A binder for this site has to cover a strip of nonpolar helical surface while accommodating the acidic and basic side chains around its rim. The target is a Spo0E family sporulation regulatory protein-aspartic acid phosphatase from Clostridium estertheticum, or possibly one domain of it.

Target sequence: MKELKLKLDKLIIKNNFDLKAPEVIMVSQELDKVIAKEQKYRYALEDVLQNLRSIESPNSDDEYIDYSIKIIVEILK

The starting design is a helical minibinder of 76 residues: SRARERFERLLEALERALERGDEEAIREAEAALREFLRGIARLRRREAQIVRENPDSPNGRQLAEQLARQLEEVLQ

The two are predicted to dock like this:
């Protein structure tokens, strides 16, 4: 992500701050994809931690962990 | 955080394995992710046990809050 942000900054300067320049748009779209992936992973972590917060029942840890993995697989599909 | 970075690498490995349909890579990524989650589950159980064993203790509540903060750092 940092490398793409730096590249985008350099391309904006190179193109005199024309945000509609094709190479600026292309790198901006790639950055958007990286940001979306990181948000997807953040949601997966939050869902899993919420599930693991309910570990106070007599159920085994493996049961909660197995369910969390099913959630993660469904998110990543 | 270091734990968050490891979690994200595990998710990326699993996502790539799912995209390829590589059953062995899927099992390996799930096993690694399971071990990571076992660590978190142990912290949650320790927090719950402290609260259960020390319902009126200010020291027990403070320790449980420290463990809860450790779990929240995984998200940072």
């Amino acid at each position: 992500m940092k490398e793409l942000k730096l590249k985008l900054d350099k391309l904006i300067i190179k193109n005199n701050f024309d945000l509609k320049a094709p190479e600026v748009i292309m790198v901006s779209q790639e950055l958007d994809k990286v940001i979306a992936k990181e948000q997807k992973y953040r949601y997966a972590l939050e869902d899993v931690l919420q599930n693991l917060r309910s570990i106070e029942s007599p159920n085994s840890d493996d049961e909660y962990i197995d369910y969390s993995i099913k959630i993660i697989v469904e998110i990543l599909k | 955080s270091r734990a968050r970075e490891r979690f994200e690498r595990l998710l990326e490995a699993l996502e790539r394995a799912l995209e390829r349909g590589d059953e062995e890579a899927i099992r390996e990524a799930e096993a690694a992710l399971r071990e990571f989650l076992r660590g978190i589950a142990r912290l949650r159980r320790r927090e719950a046990q402290i609260v259960r064993e020390n319902p009126d203790s200010p020291n027990g509540r403070q320790l449980a809050e420290q463990l809860a903060r450790q779990l929240e750092e995984v998200l940072q």

The binder's first helix lies against target Y41 and L76, near the basic K37 and K40. Its second helix crosses target I65 and I69 and passes the acidic D61, D62 and D66, while its third reaches target L45 and L49. Every statement about binding rests on a predicted score for the interface, and the structures too are computed rather than measured. Each trial makes one or more replacements in the template, the best design so far, and is judged against it.

Trial 1 makes the replacements E12Q/E15M, and the variant ranks lower. In the template, both glutamates project from the first helix toward target lysines. Binder E12 forms a salt bridge with K37 and rests on Y41, while binder E15 pairs with K40, hydrogen bonds to Y41 and touches L76. The variant has no reliable predicted placement, so its contacts are unknown. Lost charge pairing is a plausible cause, though the two replacements cannot be separated.

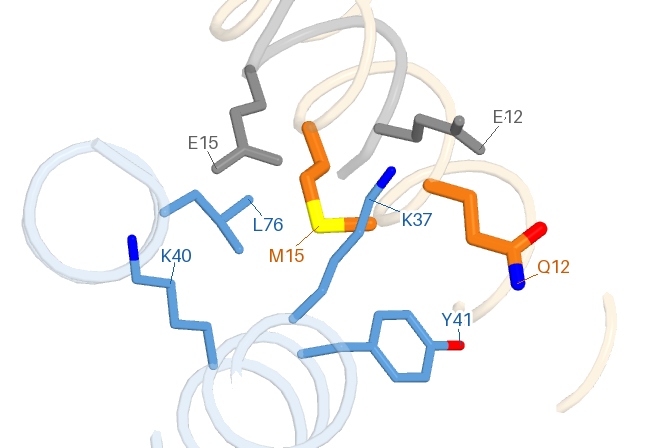
E12Q/E15M is shown with the old side chains in gray, the new ones in orange, and target K37, K40, Y41 and L76 in blue. In every panel, a dashed line is a polar contact in that particular model; only those that persist from model to model count as bonds in the text.

Trial 2, E15I alone, is inferior by the score. Isoleucine might still touch target L76, but it can neither pair with target K40 nor hydrogen bond to target Y41, and the binding geometry is again uncertain. Both variants with a nonpolar residue here fall behind, which suggests that the carboxylate is useful.

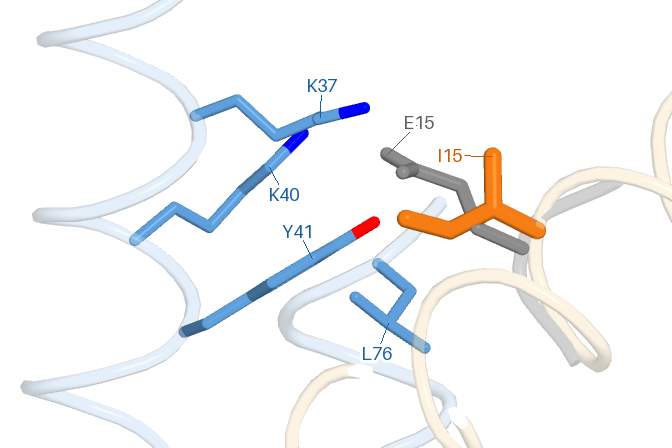
E15I is overlaid on the template's pose near target K37, K40, Y41 and L76.

Trial 3 introduces R44Q, which is computed to be favorable. The arginine, on the second helix, lies against target R53 and hydrogen bonds to its backbone. Glutamine keeps both interactions and also meets target L52. Elsewhere, binder L18 gains contact with target L76, and binder L37 with target L52. A neutral amide probably helps by supplying the hydrogen bond without placing one positive charge beside another. R44Q enters the template.

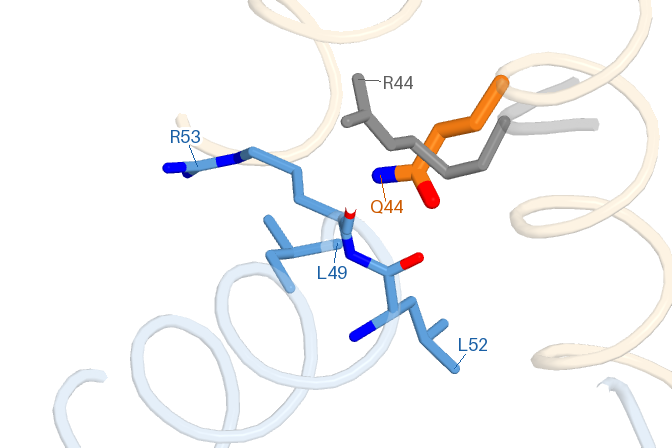
R44Q appears beside target L49, L52 and R53.

In trial 4, E8N ranks higher. Both the old and the new side chain sit against target Y41, so the local contact does not explain the gain. The differences lie on the second helix, where binder L33 reaches target I69 and binder E47 forms a salt bridge with target R53. Removing a negative charge near target E38 may also help. The template now carries E8N/R44Q.

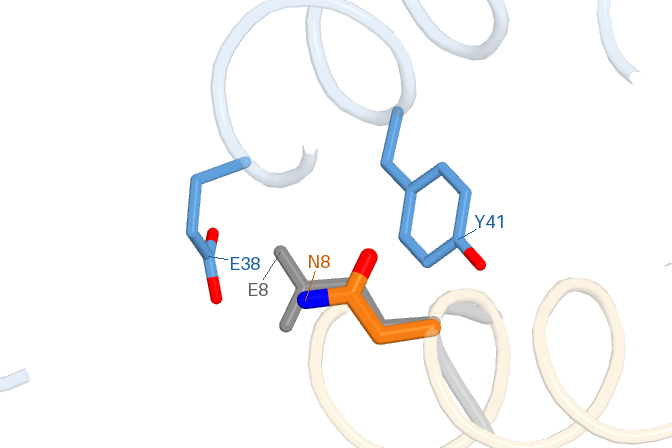
E8N is drawn with target E38 and Y41.

Trial 5, E12V, is computed to be unfavorable. The glutamate lies along target K37 and pairs with its charge, whereas valine touches target Y41 instead. A small nonpolar contact seems to be poor compensation for that salt bridge, a reading consistent with trial 1.

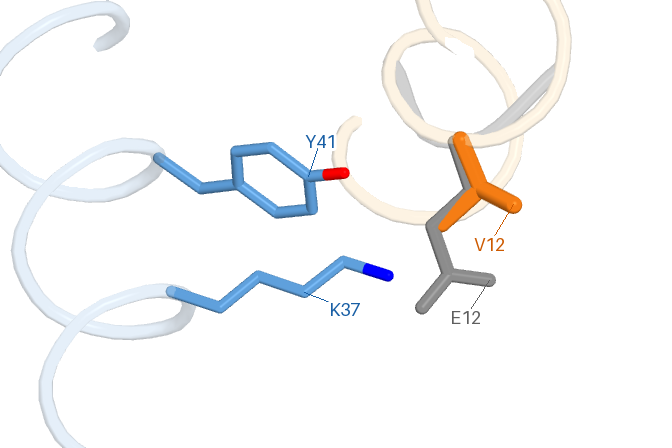
E12V is seen with target K37 and Y41.

With R34M, trial 6 ranks far lower. Binder R34, on the second helix, does two jobs: its aliphatic stem covers target I65 and I69, and its charged tip pairs with target D66. Methionine could imitate the stem but not the tip. The variant cannot be placed on the target with confidence, and the missing charge is the likely reason.

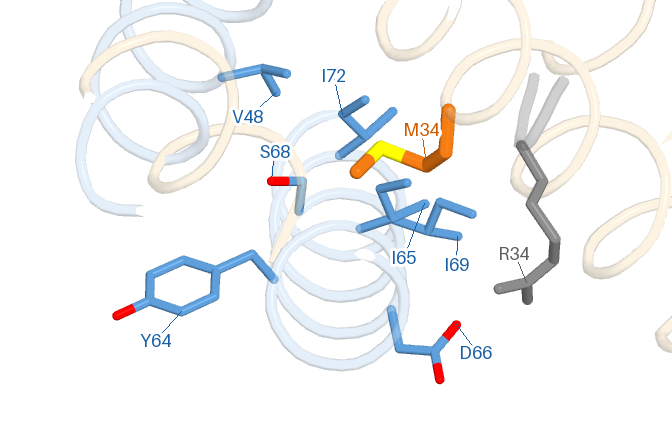
R34M is superimposed on the template's pose among target residues including I65, D66 and I69.

Trial 7 combines L33E/R45L and is greatly inferior by the score. In the template, binder L33 nestles against target I69 and I72, while binder R45 touches target P58 and forms a salt bridge with D61. The pair thus puts a charge at a nonpolar contact and removes one from a charged contact. No dependable arrangement is predicted, and either replacement could be responsible.

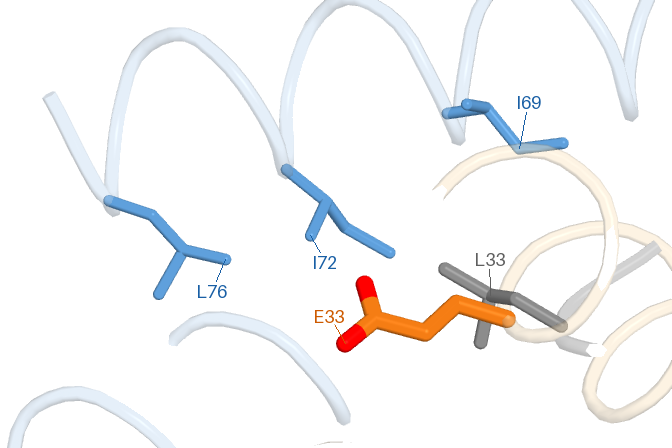
L33E is laid onto the template's pose next to target I69, I72 and L76.

Trial 8 tests R34K, and the ranking is essentially unchanged. Lysine reproduces arginine's contacts with target I65 and I69 as well as the salt bridge to D66. Set beside methionine, it suggests that the position needs a positive charge on a long stem, with no special need for a guanidinium group. The template keeps R34.

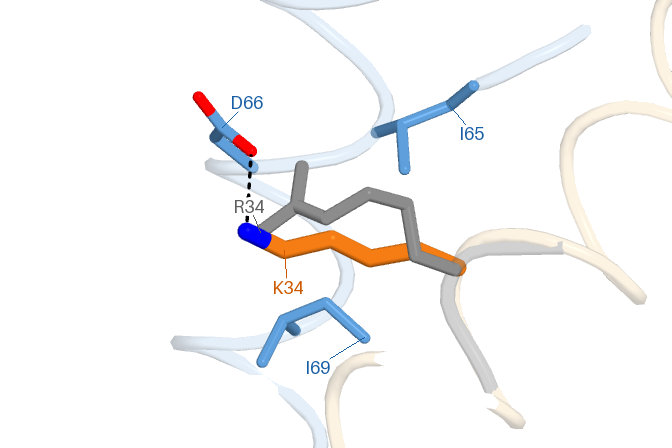
R34K is shown against target I65, D66 and I69.

R34D, in trial 9, is computed to be strongly unfavorable. The binder adopts a different orientation, in which the aspartate only grazes target Y41 and the position's contacts with target I65, D66 and I69 are gone. In the original orientation, a short acidic side chain would presumably repel D66 and cover the isoleucines poorly.

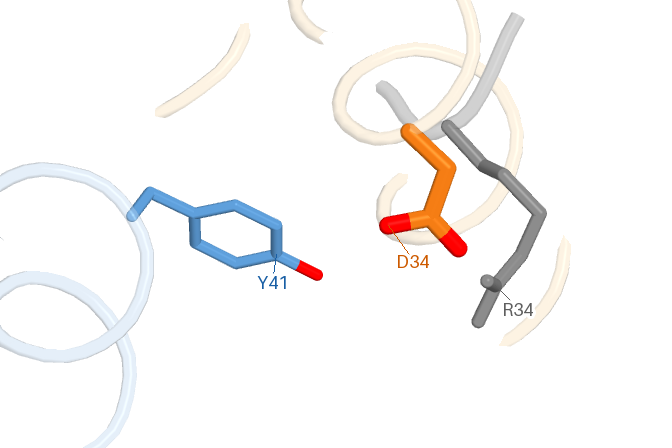
R34D appears near target Y41, with the old binder overlaid on the new pose.

Trial 10, N8F, comes out about level with the template. Phenylalanine keeps the contact with target Y41 and adds target R42. Meanwhile binder R4 shifts from target R42 to L45, and binder L33 loses touch with target I69 and I72, so gains and losses may cancel. That two such different neutral residues fare alike fits the idea that shedding the charge is what helps in trial 4. N8 stays.

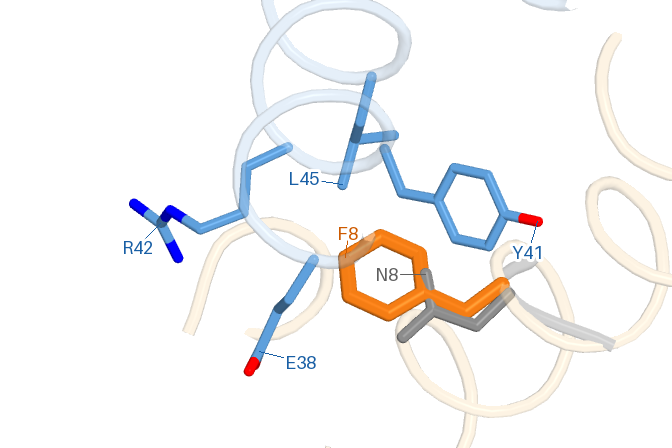
N8F is drawn among target E38, Y41, R42 and L45.

Trial 11 pairs L11I/Q44W and ranks much lower. At binder position 11, isoleucine touches target Y41, I72 and L76, just as leucine does. At position 44, tryptophan lies on target L49, L52 and R53 but lacks the hydrogen bonds that glutamine makes in this template to the backbone of L49 and R53. Binder F7 also parts from target I72, and the salt bridge from binder E47 to target R53 disappears. The contacts cast more suspicion on Q44W, but neither replacement is tested alone.

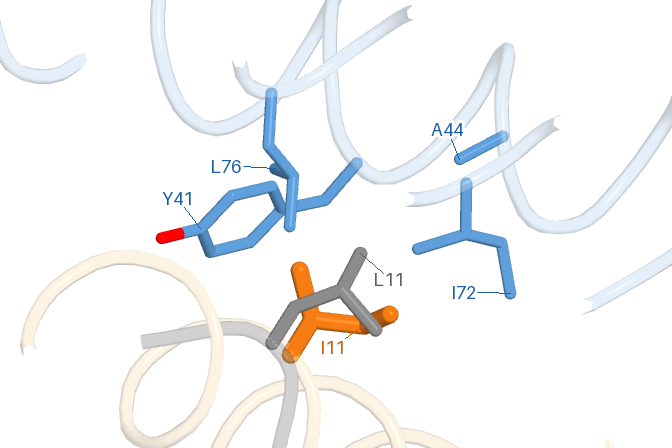
L11I is shown with target Y41, A44, I72 and L76.

In trial 12, R34E is far inferior by the score. As with aspartate, the binder settles differently, and the glutamate merely brushes target Y41 in place of arginine's contacts with target I65, D66 and I69. A longer acid offers no rescue. Of the replacements at position 34, only lysine holds level, which points to positive charge as the deciding property.

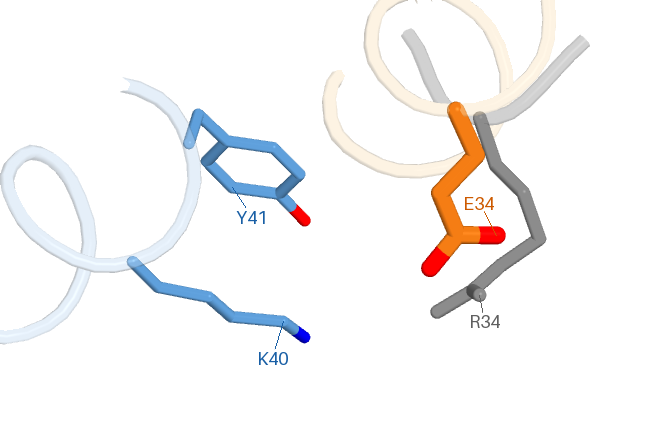
R34E is seen near target K40 and Y41, with the old binder superimposed on the new pose.

Trial 13 brings in L11R/L14F, a combination computed to be highly unfavorable. Both leucines belong to the nonpolar face of the first helix, with binder L11 touching target Y41, I72 and L76, and binder L14 touching target L76. Arginine may bury a charge there, and phenylalanine may crowd its neighbors. The predicted complex is too uncertain to distinguish these possibilities.

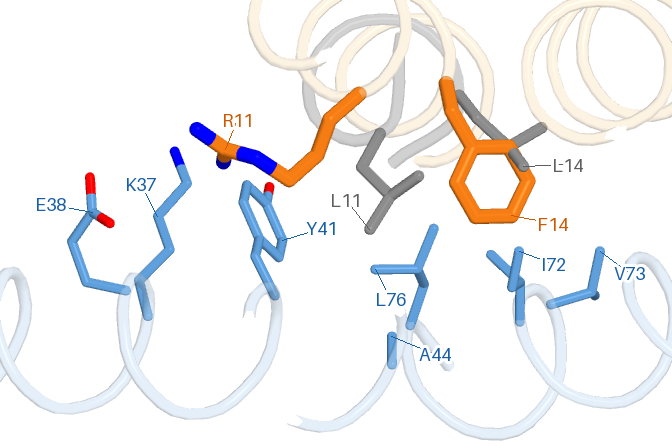
L11R/L14F is overlaid on the template's pose, with target residues including Y41, I72, V73 and L76.

Trial 14, L11M/L37F, is superior by the score. Methionine preserves leucine's contacts with target Y41, I72 and L76. On the second helix, phenylalanine retains target V48 and I65, gives up L52 and reaches I69 and I72. The surroundings adjust: binder F7 trades target I72 for Y41, binder A41 takes over target L52 from binder I40, binder R38 leaves target I65, and binder R45 gains a hydrogen bond to the backbone of target I55. The larger ring plausibly fills the nonpolar strip better, but the credit belongs to the pair. Both replacements join the template.

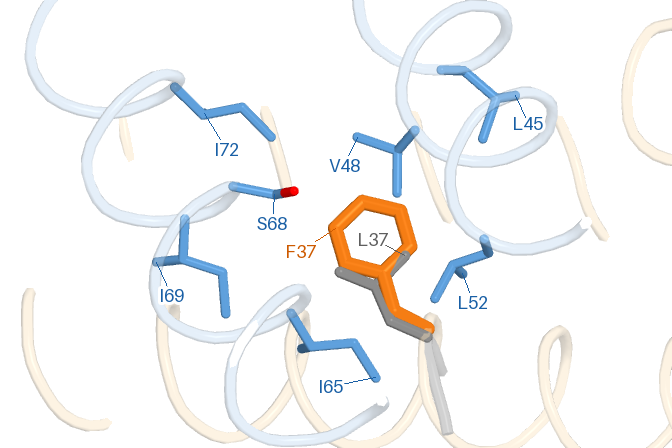
L37F is shown amid target residues including V48, L52, I65, I69 and I72.

F7L, in trial 15, ranks far below the template. Phenylalanine on the first helix spans target Y41 and L45, whereas leucine reaches only L45. Binder R4 loses its salt bridge to target E38, and binder N8 loses both its hydrogen bond to E38 and its contact with Y41. New contacts from binder M11 and F37 to target L45, and from F37 to target L52, apparently do not make up for this. The ring may help seat this whole end of the helix.

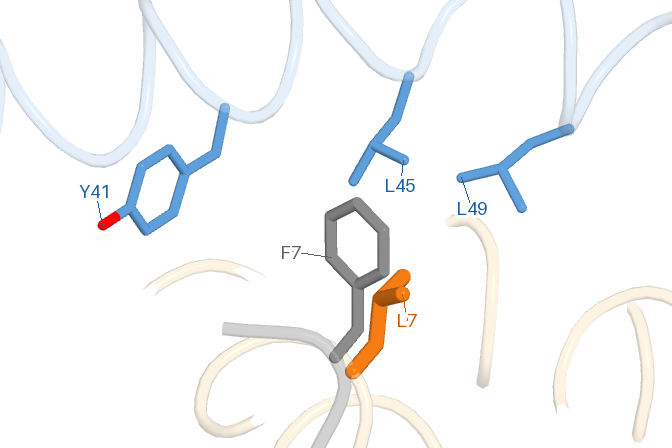
F7L appears with target Y41, L45 and L49.

Trial 16 makes R38L, which is computed to be roughly neutral. Arginine's salt bridge to target D62 gives way to a nonpolar contact with target I65. Binder R34 does the reverse, leaving I65 and picking up D62. This exchange of duties between neighboring helical turns may explain why the charge at position 38 is dispensable. The template retains R38.

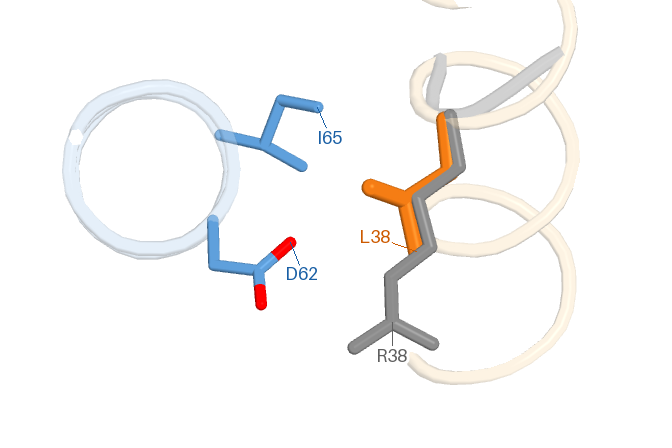
R38L is drawn beside target D62 and I65.

Trial 17, R34K/R45E, is inferior by the score. Lysine again maintains the contacts with target I65, D66 and I69. Binder R45 pairs with target D61, rests on P58 and hydrogen bonds to the backbone of the target loop I55, E56 and S57, while glutamate finds no lasting partner. Binder Q44 also loses its hydrogen bonds to the target backbone. Since R34K alone is neutral on an earlier template, R45E is the likelier cause: a carboxylate cannot donate hydrogen bonds and would be expected to repel D61.

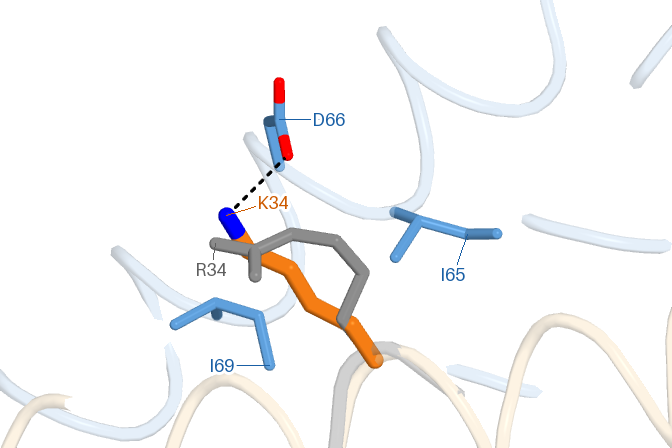
R34K is seen alongside target I65, D66 and I69.

Trial 18 introduces L14W/Q44W and ranks much lower. In the template, binder L14 fits against target V73 and L76, and binder Q44 hydrogen bonds to the backbone of target L49 and R53. No trustworthy placement emerges for the variant. Excess bulk is a reasonable guess, since each variant with an aromatic residue at either position falls far behind, although always in the company of a second replacement.

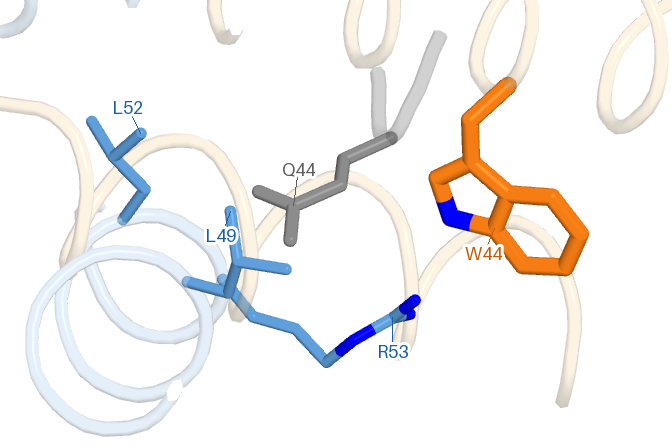
Q44W is laid onto the template's pose by target L49, L52 and R53.

The best design overall is the template from trial 14. It carries E8N/L11M/L37F/R44Q, ranks far higher than the starting design and has a confidently predicted interface.

Final sequence: SRARERFNRLMEALERALERGDEEAIREAEAALREFFRGIARLQRREAQIVRENPDSPNGRQLAEQLARQLEEVLQ

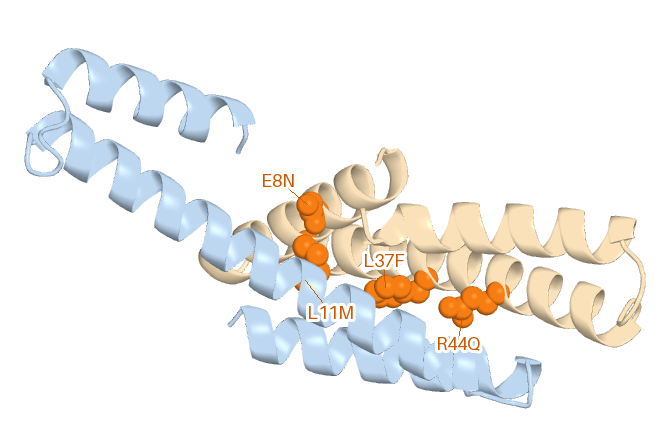
The whole final complex shows the target in pale blue and the binder in pale orange, with the side chains of E8N/L11M/L37F/R44Q as orange spheres.

For this target, the predictions favor a nonpolar center with matched charges around it. In the center they favor an aromatic ring at binder position 7 over target Y41 and L45, the combination of M11 and F37 around target I72, and leucines retained at binder positions 14 and 33. At the rim they favor glutamates at binder positions 12 and 15 facing target K37 and K40, arginine or lysine at 34 facing target D66, and arginine at 45 for target D61 and the nearby loop. Binder position 44 does best with a neutral amide that can bond to the target backbone, position 8 with an uncharged residue, and position 38 accepts either arginine or leucine.

The predictions argue against removing or reversing the charge at binder position 34, shrinking F7 to leucine, and exchanging E12 or E15 for nonpolar residues. On the less direct evidence of paired replacements, they also disfavor charges at binder positions 11 and 33, the loss of arginine at 45, and bulky aromatic side chains at 14 and 44.